# Shaping a minibinder against an ABM domain protein

The target is an ABM domain-containing protein from Micrococcales: MSIVVVARLFPKPGRKADFLAALEAASPAIHAERGCELYAGHEAPDGSLVLIEKWATQADLDAHAVGEPVLAYRAAKAEFEERPPVVEALVPLGYGDATRGTV

The starting design is an 89-residue minibinder: MKKEKFDKFVEKLVKALKEIEKKNGKSFSVEFYSPFLDEIYRAGNDAKSVEELSELLEEYVDKYLPDFDDDVKEEFKRVLKEALDELED

In silico complex, binder last:
């Protein structure tokens, strides 16, 4: 059963471009991980970032959470991050059309 | 702090946390792992010594420790201390 993750990310003032560069650089390796169905960053109106992820299984998410690709990303963005992300793991409700009822 | 040494510290810590999960039949959630690992890297980036890093991480762990039994929390703190001790110099 797939897992959806929503993470709010907090770049330091004036360092958002550097934070985004780190996220951009990390994305190909993360997208290549087993079970990665979505790993998509978004800019929020308040200047924070929202990352929406989808993983095919809980085991895939667990491996990602401590995998080398995400650790390299954490190392790369650390200087530019104001405070730790707020992360929520979610189970899709899956209502309606499969394409439109899930991410 | 040297990147190679810090990377090995993180690797040892993650390995030890996975052993705690296996022993207790309960995994730490991504809601814990993600902000915790971020704070490790942020604290490693800011700290000028292992002692300073230890203080920063212990403050974080005390503040945001996951909702586990007391003996699991104690084991987690002991694992962190051991990994920090090995990160000396």
């Amino acid at each position: 059963m797939s897992i959806v993750v929503v993470a709010r990310l907090f770049p330091k003032p004036g360092r958002k471009a550097d934070f985004l560069a780190a996220l951009e650089a990390a994305s190909p390796a993360i997208h290549a991980e087993r079970g990665c169905e979505l790993y998509a960053g978004h800019e929020a109106p308040d200047g924070s970032l929202v990352l929406i992820e989808k993983w095919a299984t809980q085991a895939d998410l667990d491996a990602h959470a401590v995998g080398e690709p995400v650790l390299a990303y954490r190392a790369a963005k650390a200087e530019f991050e104001e405070r730790p992300p707020v992360v929520e793991a979610l189970v899709p409700l899956g209502y309606g059309d499969a394409t439109r009822g899930t991410v | 702090m040297k990147k190679e040494k810090f990377d090995k510290f993180v690797e040892k810590l993650v390995k030890a946390l996975k052993e705690i999960e296996k022993k207790n039949g309960k995994s730490f959630s991504v809601e814990f792992y993600s902000p915790f690992l971020d704070e490790i890297y942020r604290a490693g980036n800011d700290a000028k010594s292992v002692e300073e890093l230890s203080e920063l991480l212990e403050e974080y762990v005390d503040k945001y420790l996951p909702d586990f039994d007391d003996d699991v929390k104690e084991e987690f703190k002991r694992v962190l201390k051991e990994a920090l001790d090995e990160l000396e110099d």

## The site

The target presents a helical stretch from Leu61 to Glu79, a loop from Glu81 to Pro85, and a strand carrying Val87 to Ala89. The binder lays its helix 2 across this surface, with helix 1 alongside. All structures and changes in binding described here are computed, and none has been measured. Each variant mutates the binder and is compared with the template, the best design up to that point.

## Helix 2 and the target's charged loop

The first mutation is Arg42→Asn, in helix 2. The arginine lies against target Ala78, Glu81 and Arg83 and hydrogen-bonds to the backbone of Glu82. This variant is a better predicted binder and becomes the template. Asn42 hydrogen-bonds to target Glu81, while binder Leu37, Asp38 and Asn45 gain contacts with target Leu71, Pro84 and Ala78, respectively. Removing a positive charge beside the target's Arg83 may help the helix settle.

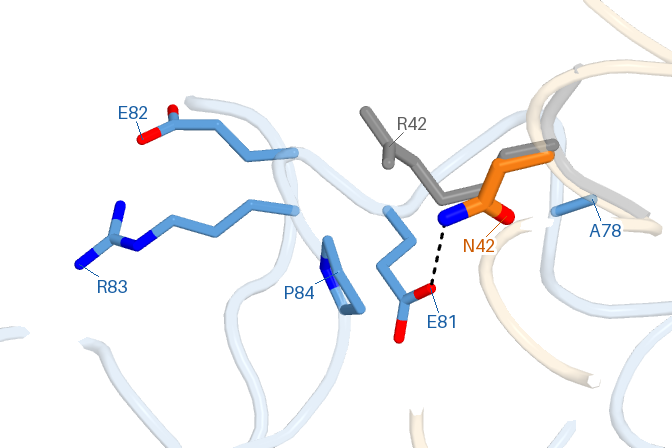
Arg42→Asn near target Ala78 and Glu81 to Pro84, with the old side chain gray, the new one orange and target residues blue. These views use one predicted model apiece and draw its polar contacts as dashes; the text counts only contacts that most of the models share.

Val30→Leu is paired with Asp46→Asn, both in helix 2. The valine touches target Leu61 and Val87, whereas the aspartate has no consistent partner. The result is a large predicted loss, and the complex can no longer be modelled reliably. Leucine may be too long for the space at position 30, although either mutation could be responsible.

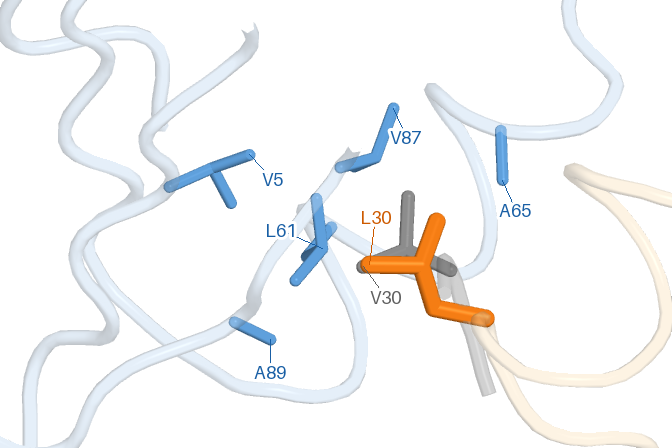
Val30→Leu among target Val5, Leu61, Ala65, Val87 and Ala89.

Tyr33→Glu replaces a ring that rests on target Val66, and Ser54→Gly alters a helix 3 residue with no regular target contact. Predicted affinity is far lower, with no dependable binding arrangement. A carboxylate is probably a poor substitute for an aromatic ring against a nonpolar surface, and glycine may also loosen helix 3.

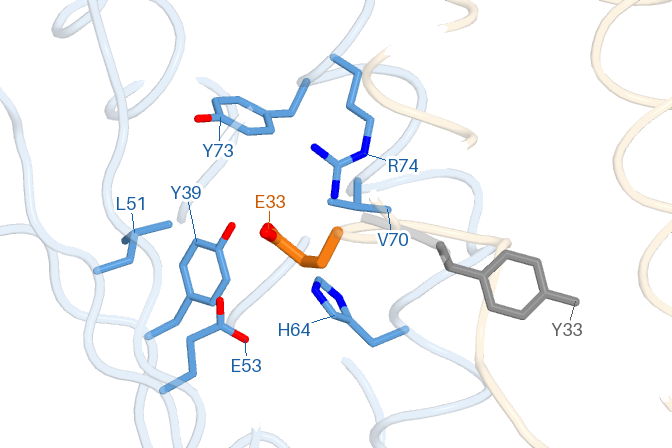
Tyr33→Glu, overlaid on the template's pose, with target residues including Glu53, His64, Val70, Tyr73 and Arg74.

Ser34→Asp is tested alone. The serine, midway along helix 2, hydrogen-bonds to target Arg74 and touches Val87. The variant comes out behind in the prediction. Asp34 forms a salt bridge with Arg74 but also sits near the target's negative Glu53, and binder Leu37 and Tyr41 lose contact with target Leu71. Repulsion and the cost of stripping water from a charge plausibly outweigh the new ion pair.

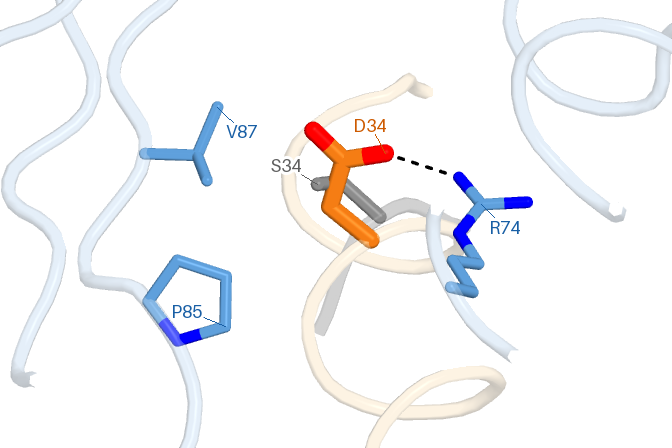
Ser34→Asp beside target Arg74, Pro85 and Val87.

Asn42→Met and Asn45→Val change neighboring turns of helix 2. Asn42 holds its hydrogen bond to target Glu81, and Asn45 lies on target Ala78 and Glu79. Together the mutations give a predicted gain, and both enter the template. Met42 spreads over target Ala78, Glu81, Arg83 and Pro84, while Val45 keeps its predecessor's partners. Even charged residues offer hydrocarbon surface along their side chains, which methionine may cover without adding a charge. The two contributions cannot be separated.

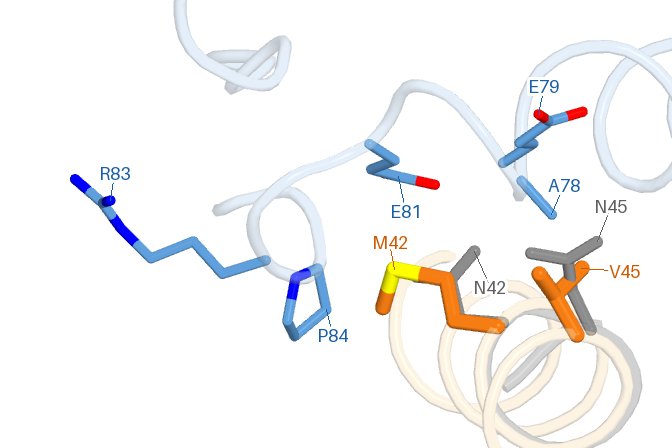
Asn42→Met and Asn45→Val with target Ala78, Glu79, Glu81, Arg83 and Pro84.

## Helix 2 around target Arg74

Ser34→Glu and Tyr41→Gln alter two neighbors of target Arg74. The serine hydrogen-bonds to it, and the tyrosine covers both it and Ala75. This pair is expected to reduce affinity greatly, even though Glu34 makes a salt bridge with Arg74 and Gln41 retains the tyrosine's partners. A negative charge may again be costly at position 34, and a slender amide probably covers the surface less well than a ring.

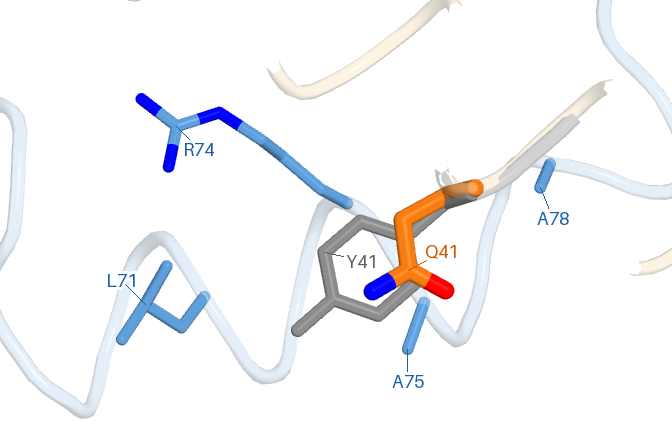
Tyr41→Gln facing target Leu71, Arg74, Ala75 and Ala78.

The next variant combines Pro35→Asp with Asp38→Asn. The proline only grazes target Pro84, Pro85 and Val87. Asp38 forms salt bridges with target Arg74 and Lys77 and touches Pro85 and the like-charged Glu81. Predicted affinity is essentially unchanged, so the template stays. Asp35 finds no lasting partner, while Asn38 still lies on Arg74 and Pro85 and hydrogen-bonds to Lys77. Relief from the repulsion with Glu81 may offset the lost salt bridges.

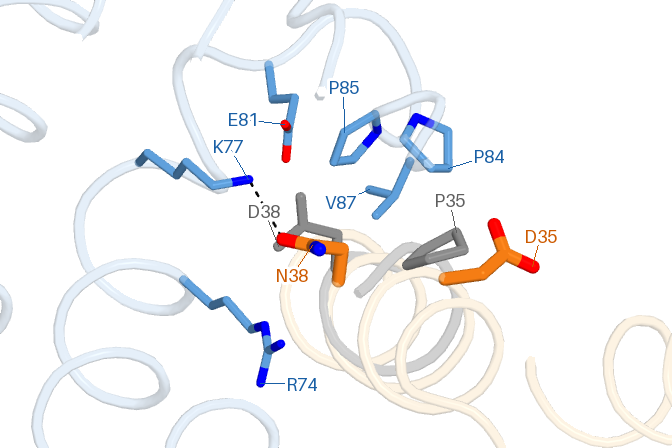
Asp38→Asn and Pro35→Asp with target Arg74, Lys77, Glu81, Pro84, Pro85 and Val87.

Val30→Ala shortens a side chain that now touches target Val5 and Leu61, while Asp38→Arg reverses the charge facing target Arg74 and Lys77. The variant is a much poorer predicted binder, and its position on the target is uncertain. A long, positive side chain beside two basic residues is the likely difficulty, perhaps compounded by thinner packing at position 30.

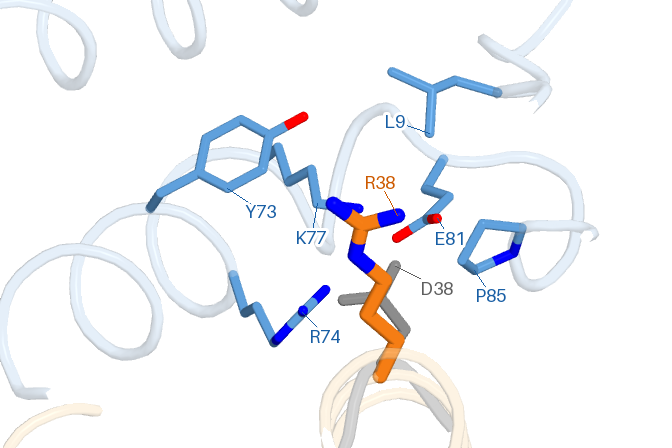
Asp38→Arg, overlaid on the template's pose, near target Tyr73, Arg74, Lys77, Glu81 and Pro85.

## Helix 1, the connecting loop and helix 2

Lys18→Phe in helix 1 accompanies Phe28→Leu in the loop that follows. The lysine just brushes target Val66, and the phenylalanine just brushes target Asp62. The prediction puts this variant about level with the template, which is retained. Phe18 settles onto Val66, whereas Leu28 has no steady partner, and binder Tyr33 loses contact with target Ala65. These small gains and losses may cancel.

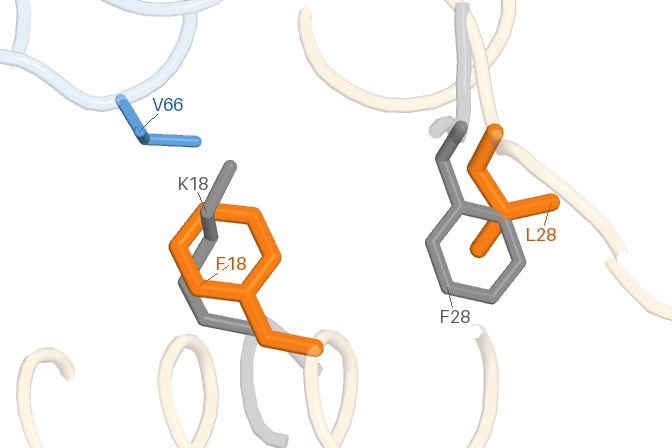
Lys18→Phe and Phe28→Leu, shown with target Val66.

Asp38→Arg is also tried with Tyr41→Leu. The aspartate pairs with target Arg74 and Lys77, and the tyrosine lies over target Arg74 and Ala75. Predicted affinity is much lower, and no trustworthy model of the complex emerges. Both variants carrying Arg38 behave this way, which strengthens the case for charge repulsion, though neither tests it alone.

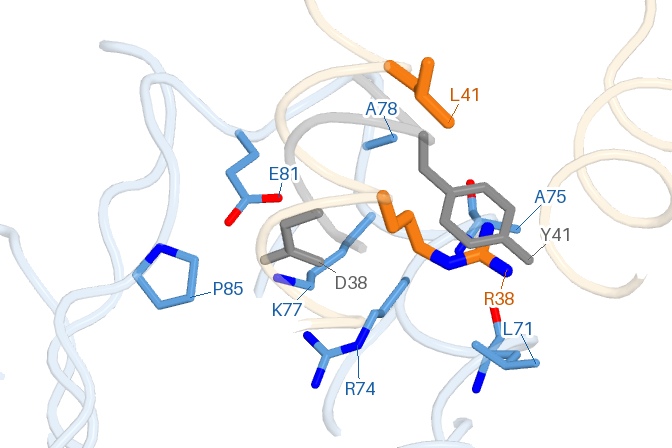
Asp38→Arg and Tyr41→Leu, overlaid on the template's pose, with target Leu71, Arg74, Ala75, Lys77 and Glu81.

Val30→Ala and Glu31→Asp trim adjacent residues of helix 2. The valine meets target Val5 and Leu61, while the glutamate runs along target Val87, Glu88 and Ala89 and hydrogen-bonds to the Ala89 backbone. The outcome is a predicted loss. Ala30 keeps Leu61 and adds a backbone hydrogen bond to target Asp62, but loses Val5. Asp31 scarcely reaches Ala89. Both side chains appear too short to do their former jobs.

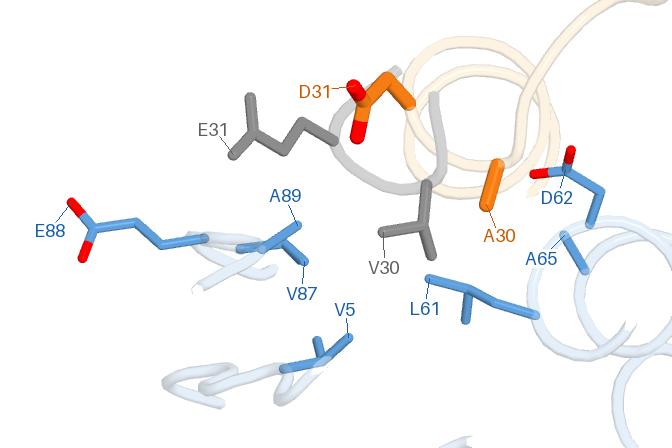
Val30→Ala and Glu31→Asp with target Val5, Leu61, Asp62 and the strand from Val87 to Ala89.

Phe6→Val changes a helix 1 residue with no stable target contact, and Ser34→Ala removes the hydroxyl bonded to target Arg74. This variant comes out ahead in the prediction and is the new template. Val6 likewise has no partner, and Ala34 only skims target Arg74, Pro85 and Val87. Elsewhere, binder Val10 reaches target Leu71, and binder Ser27 hydrogen-bonds to target Asp62. A small, helix-favoring alanine may help seat helix 2, but Val6 could also contribute by shifting helix 1.

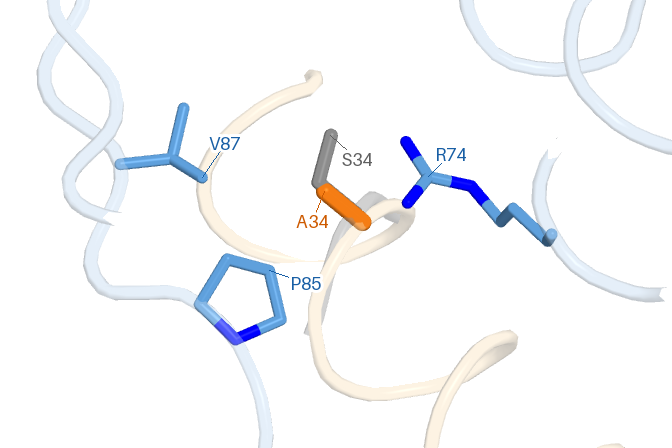
Ser34→Ala beside target Arg74, Pro85 and Val87.

Ala34→Ile and Asp38→Trp add bulk along helix 2, replacing the alanine's light contacts and the aspartate's salt bridges to target Arg74 and Lys77. The variant falls far behind in the prediction. Ile34 lies on target Pro85 and Val87, and Trp38 covers target Glu81, Arg83, Pro84 and Pro85, with a hydrogen bond to Glu81. However, binder Val10, Glu31 and Glu39 each lose a contact, suggesting that the added volume disturbs the surrounding fit.

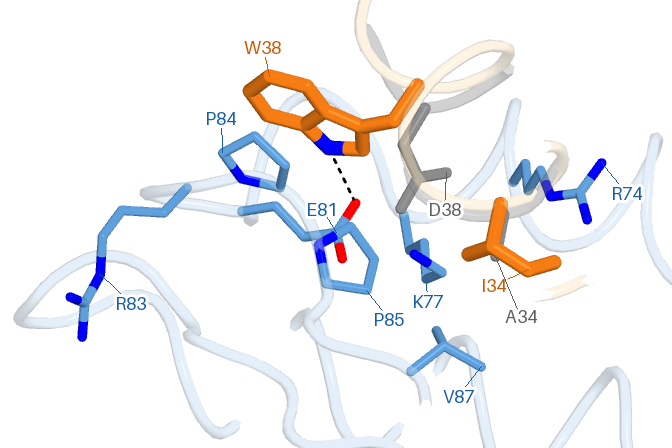
Asp38→Trp and Ala34→Ile with target Arg74, Lys77, Glu81, Arg83, Pro84, Pro85 and Val87.

## The flanks of the interface

Glu11→Arg in helix 1 comes with Pro66→Lys in a binder loop. Neither original residue touches the target consistently. The pair is expected to enhance affinity, and both mutations join the template. Arg11 forms a salt bridge with target Glu68 and lies against Leu71, while Lys66 makes no steady contact. Binder Lys3 also pairs with target Glu79, and binder Val14 reaches Leu71 as Val10 leaves it. Matching the target's negative charge is the likeliest explanation, although Arg11 is not tested alone.

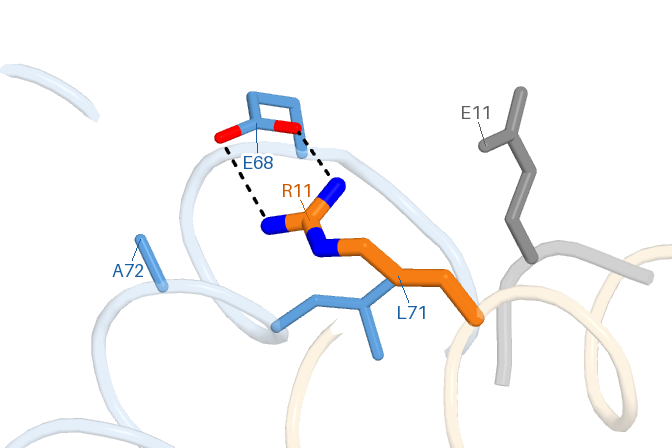
Glu11→Arg near target Glu68, Leu71 and Ala72.

Asp7→Leu replaces a helix 1 residue in faint contact with target Ala75, and Tyr41→Ala removes the ring over target Arg74 and Ala75. This is a poorer predicted binder. Leu7 gains contacts with target Leu71, Ala72 and Ala75, but Ala41 hardly meets the surface, and the salt bridge from binder Lys3 to target Glu79 disappears. The new packing apparently cannot replace what is lost.

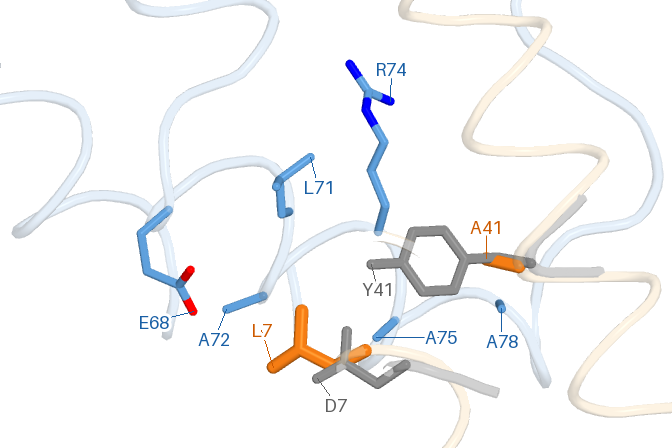
Tyr41→Ala and Asp7→Leu with target Glu68, Leu71, Ala72, Arg74, Ala75 and Ala78.

Pro35→Gln is combined with Ser54→Gly. The proline lightly touches target Pro84, Pro85 and Val87, and the helix 3 serine has no regular partner. Predicted affinity is lower. Gln35 hydrogen-bonds to the backbone of target Pro85 and Gly54 stays clear of the interface, while binder Lys3, Val14 and Ser27 each lose a contact. These changes do not reveal which mutation is responsible.

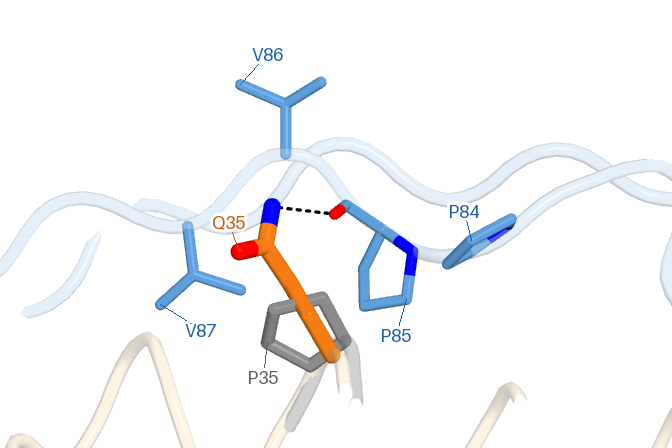
Pro35→Gln beside the target segment from Pro84 to Val87.

## The assembled interface

The best design carries Phe6→Val, Glu11→Arg, Ser34→Ala, Arg42→Met (by way of asparagine), Asn45→Val and Pro66→Lys. It is a far better predicted binder than the starting design, and its interface is modelled with confidence.

Its sequence is: MKKEKVDKFVRKLVKALKEIEKKNGKSFSVEFYAPFLDEIYMAGVDAKSVEELSELLEEYVDKYLKDFDDDVKEEFKRVLKEALDELED

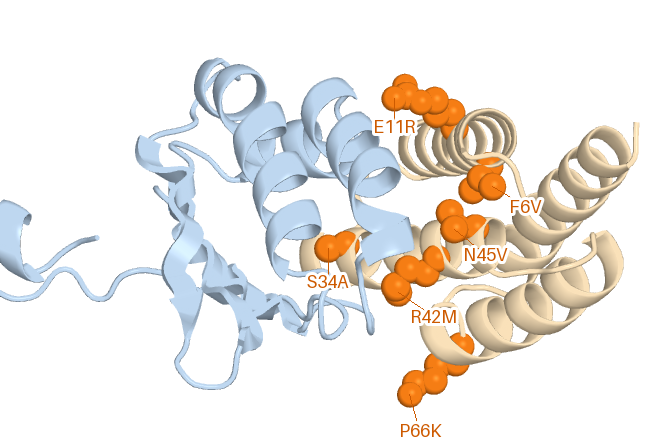
The final complex, with the target pale blue, the binder pale orange and side chains that differ from the start shown as orange spheres.

## What the target wants

The predictions favor an interface carried by binder helix 2. Val30 supplies a medium-sized nonpolar group against target Leu61 and Ala65, and Glu31 has the length to reach the target's Ala89 backbone. Tyr33 covers target Ala65 and Val66, and Tyr41 covers target Arg74 and Ala75. Position 34 is best kept small and uncharged, while position 38 suits aspartate, or apparently asparagine, facing target Arg74 and Lys77. Uncharged Met42 and Val45 fit the region from target Ala78 to Pro84. On helix 1, positive residues at 3 and 11 complement target Glu79 and Glu68, with Val14 resting on target Val66 and Leu71.

The predictions disfavor negative charge or bulk at binder position 34, arginine or tryptophan at 38, resizing Val30, shortening Glu31 and replacing either tyrosine. Most of this evidence comes from paired mutations, so individual assignments remain tentative. Throughout, a new salt bridge or hydrogen bond seems worthwhile only when the surrounding surface still fits.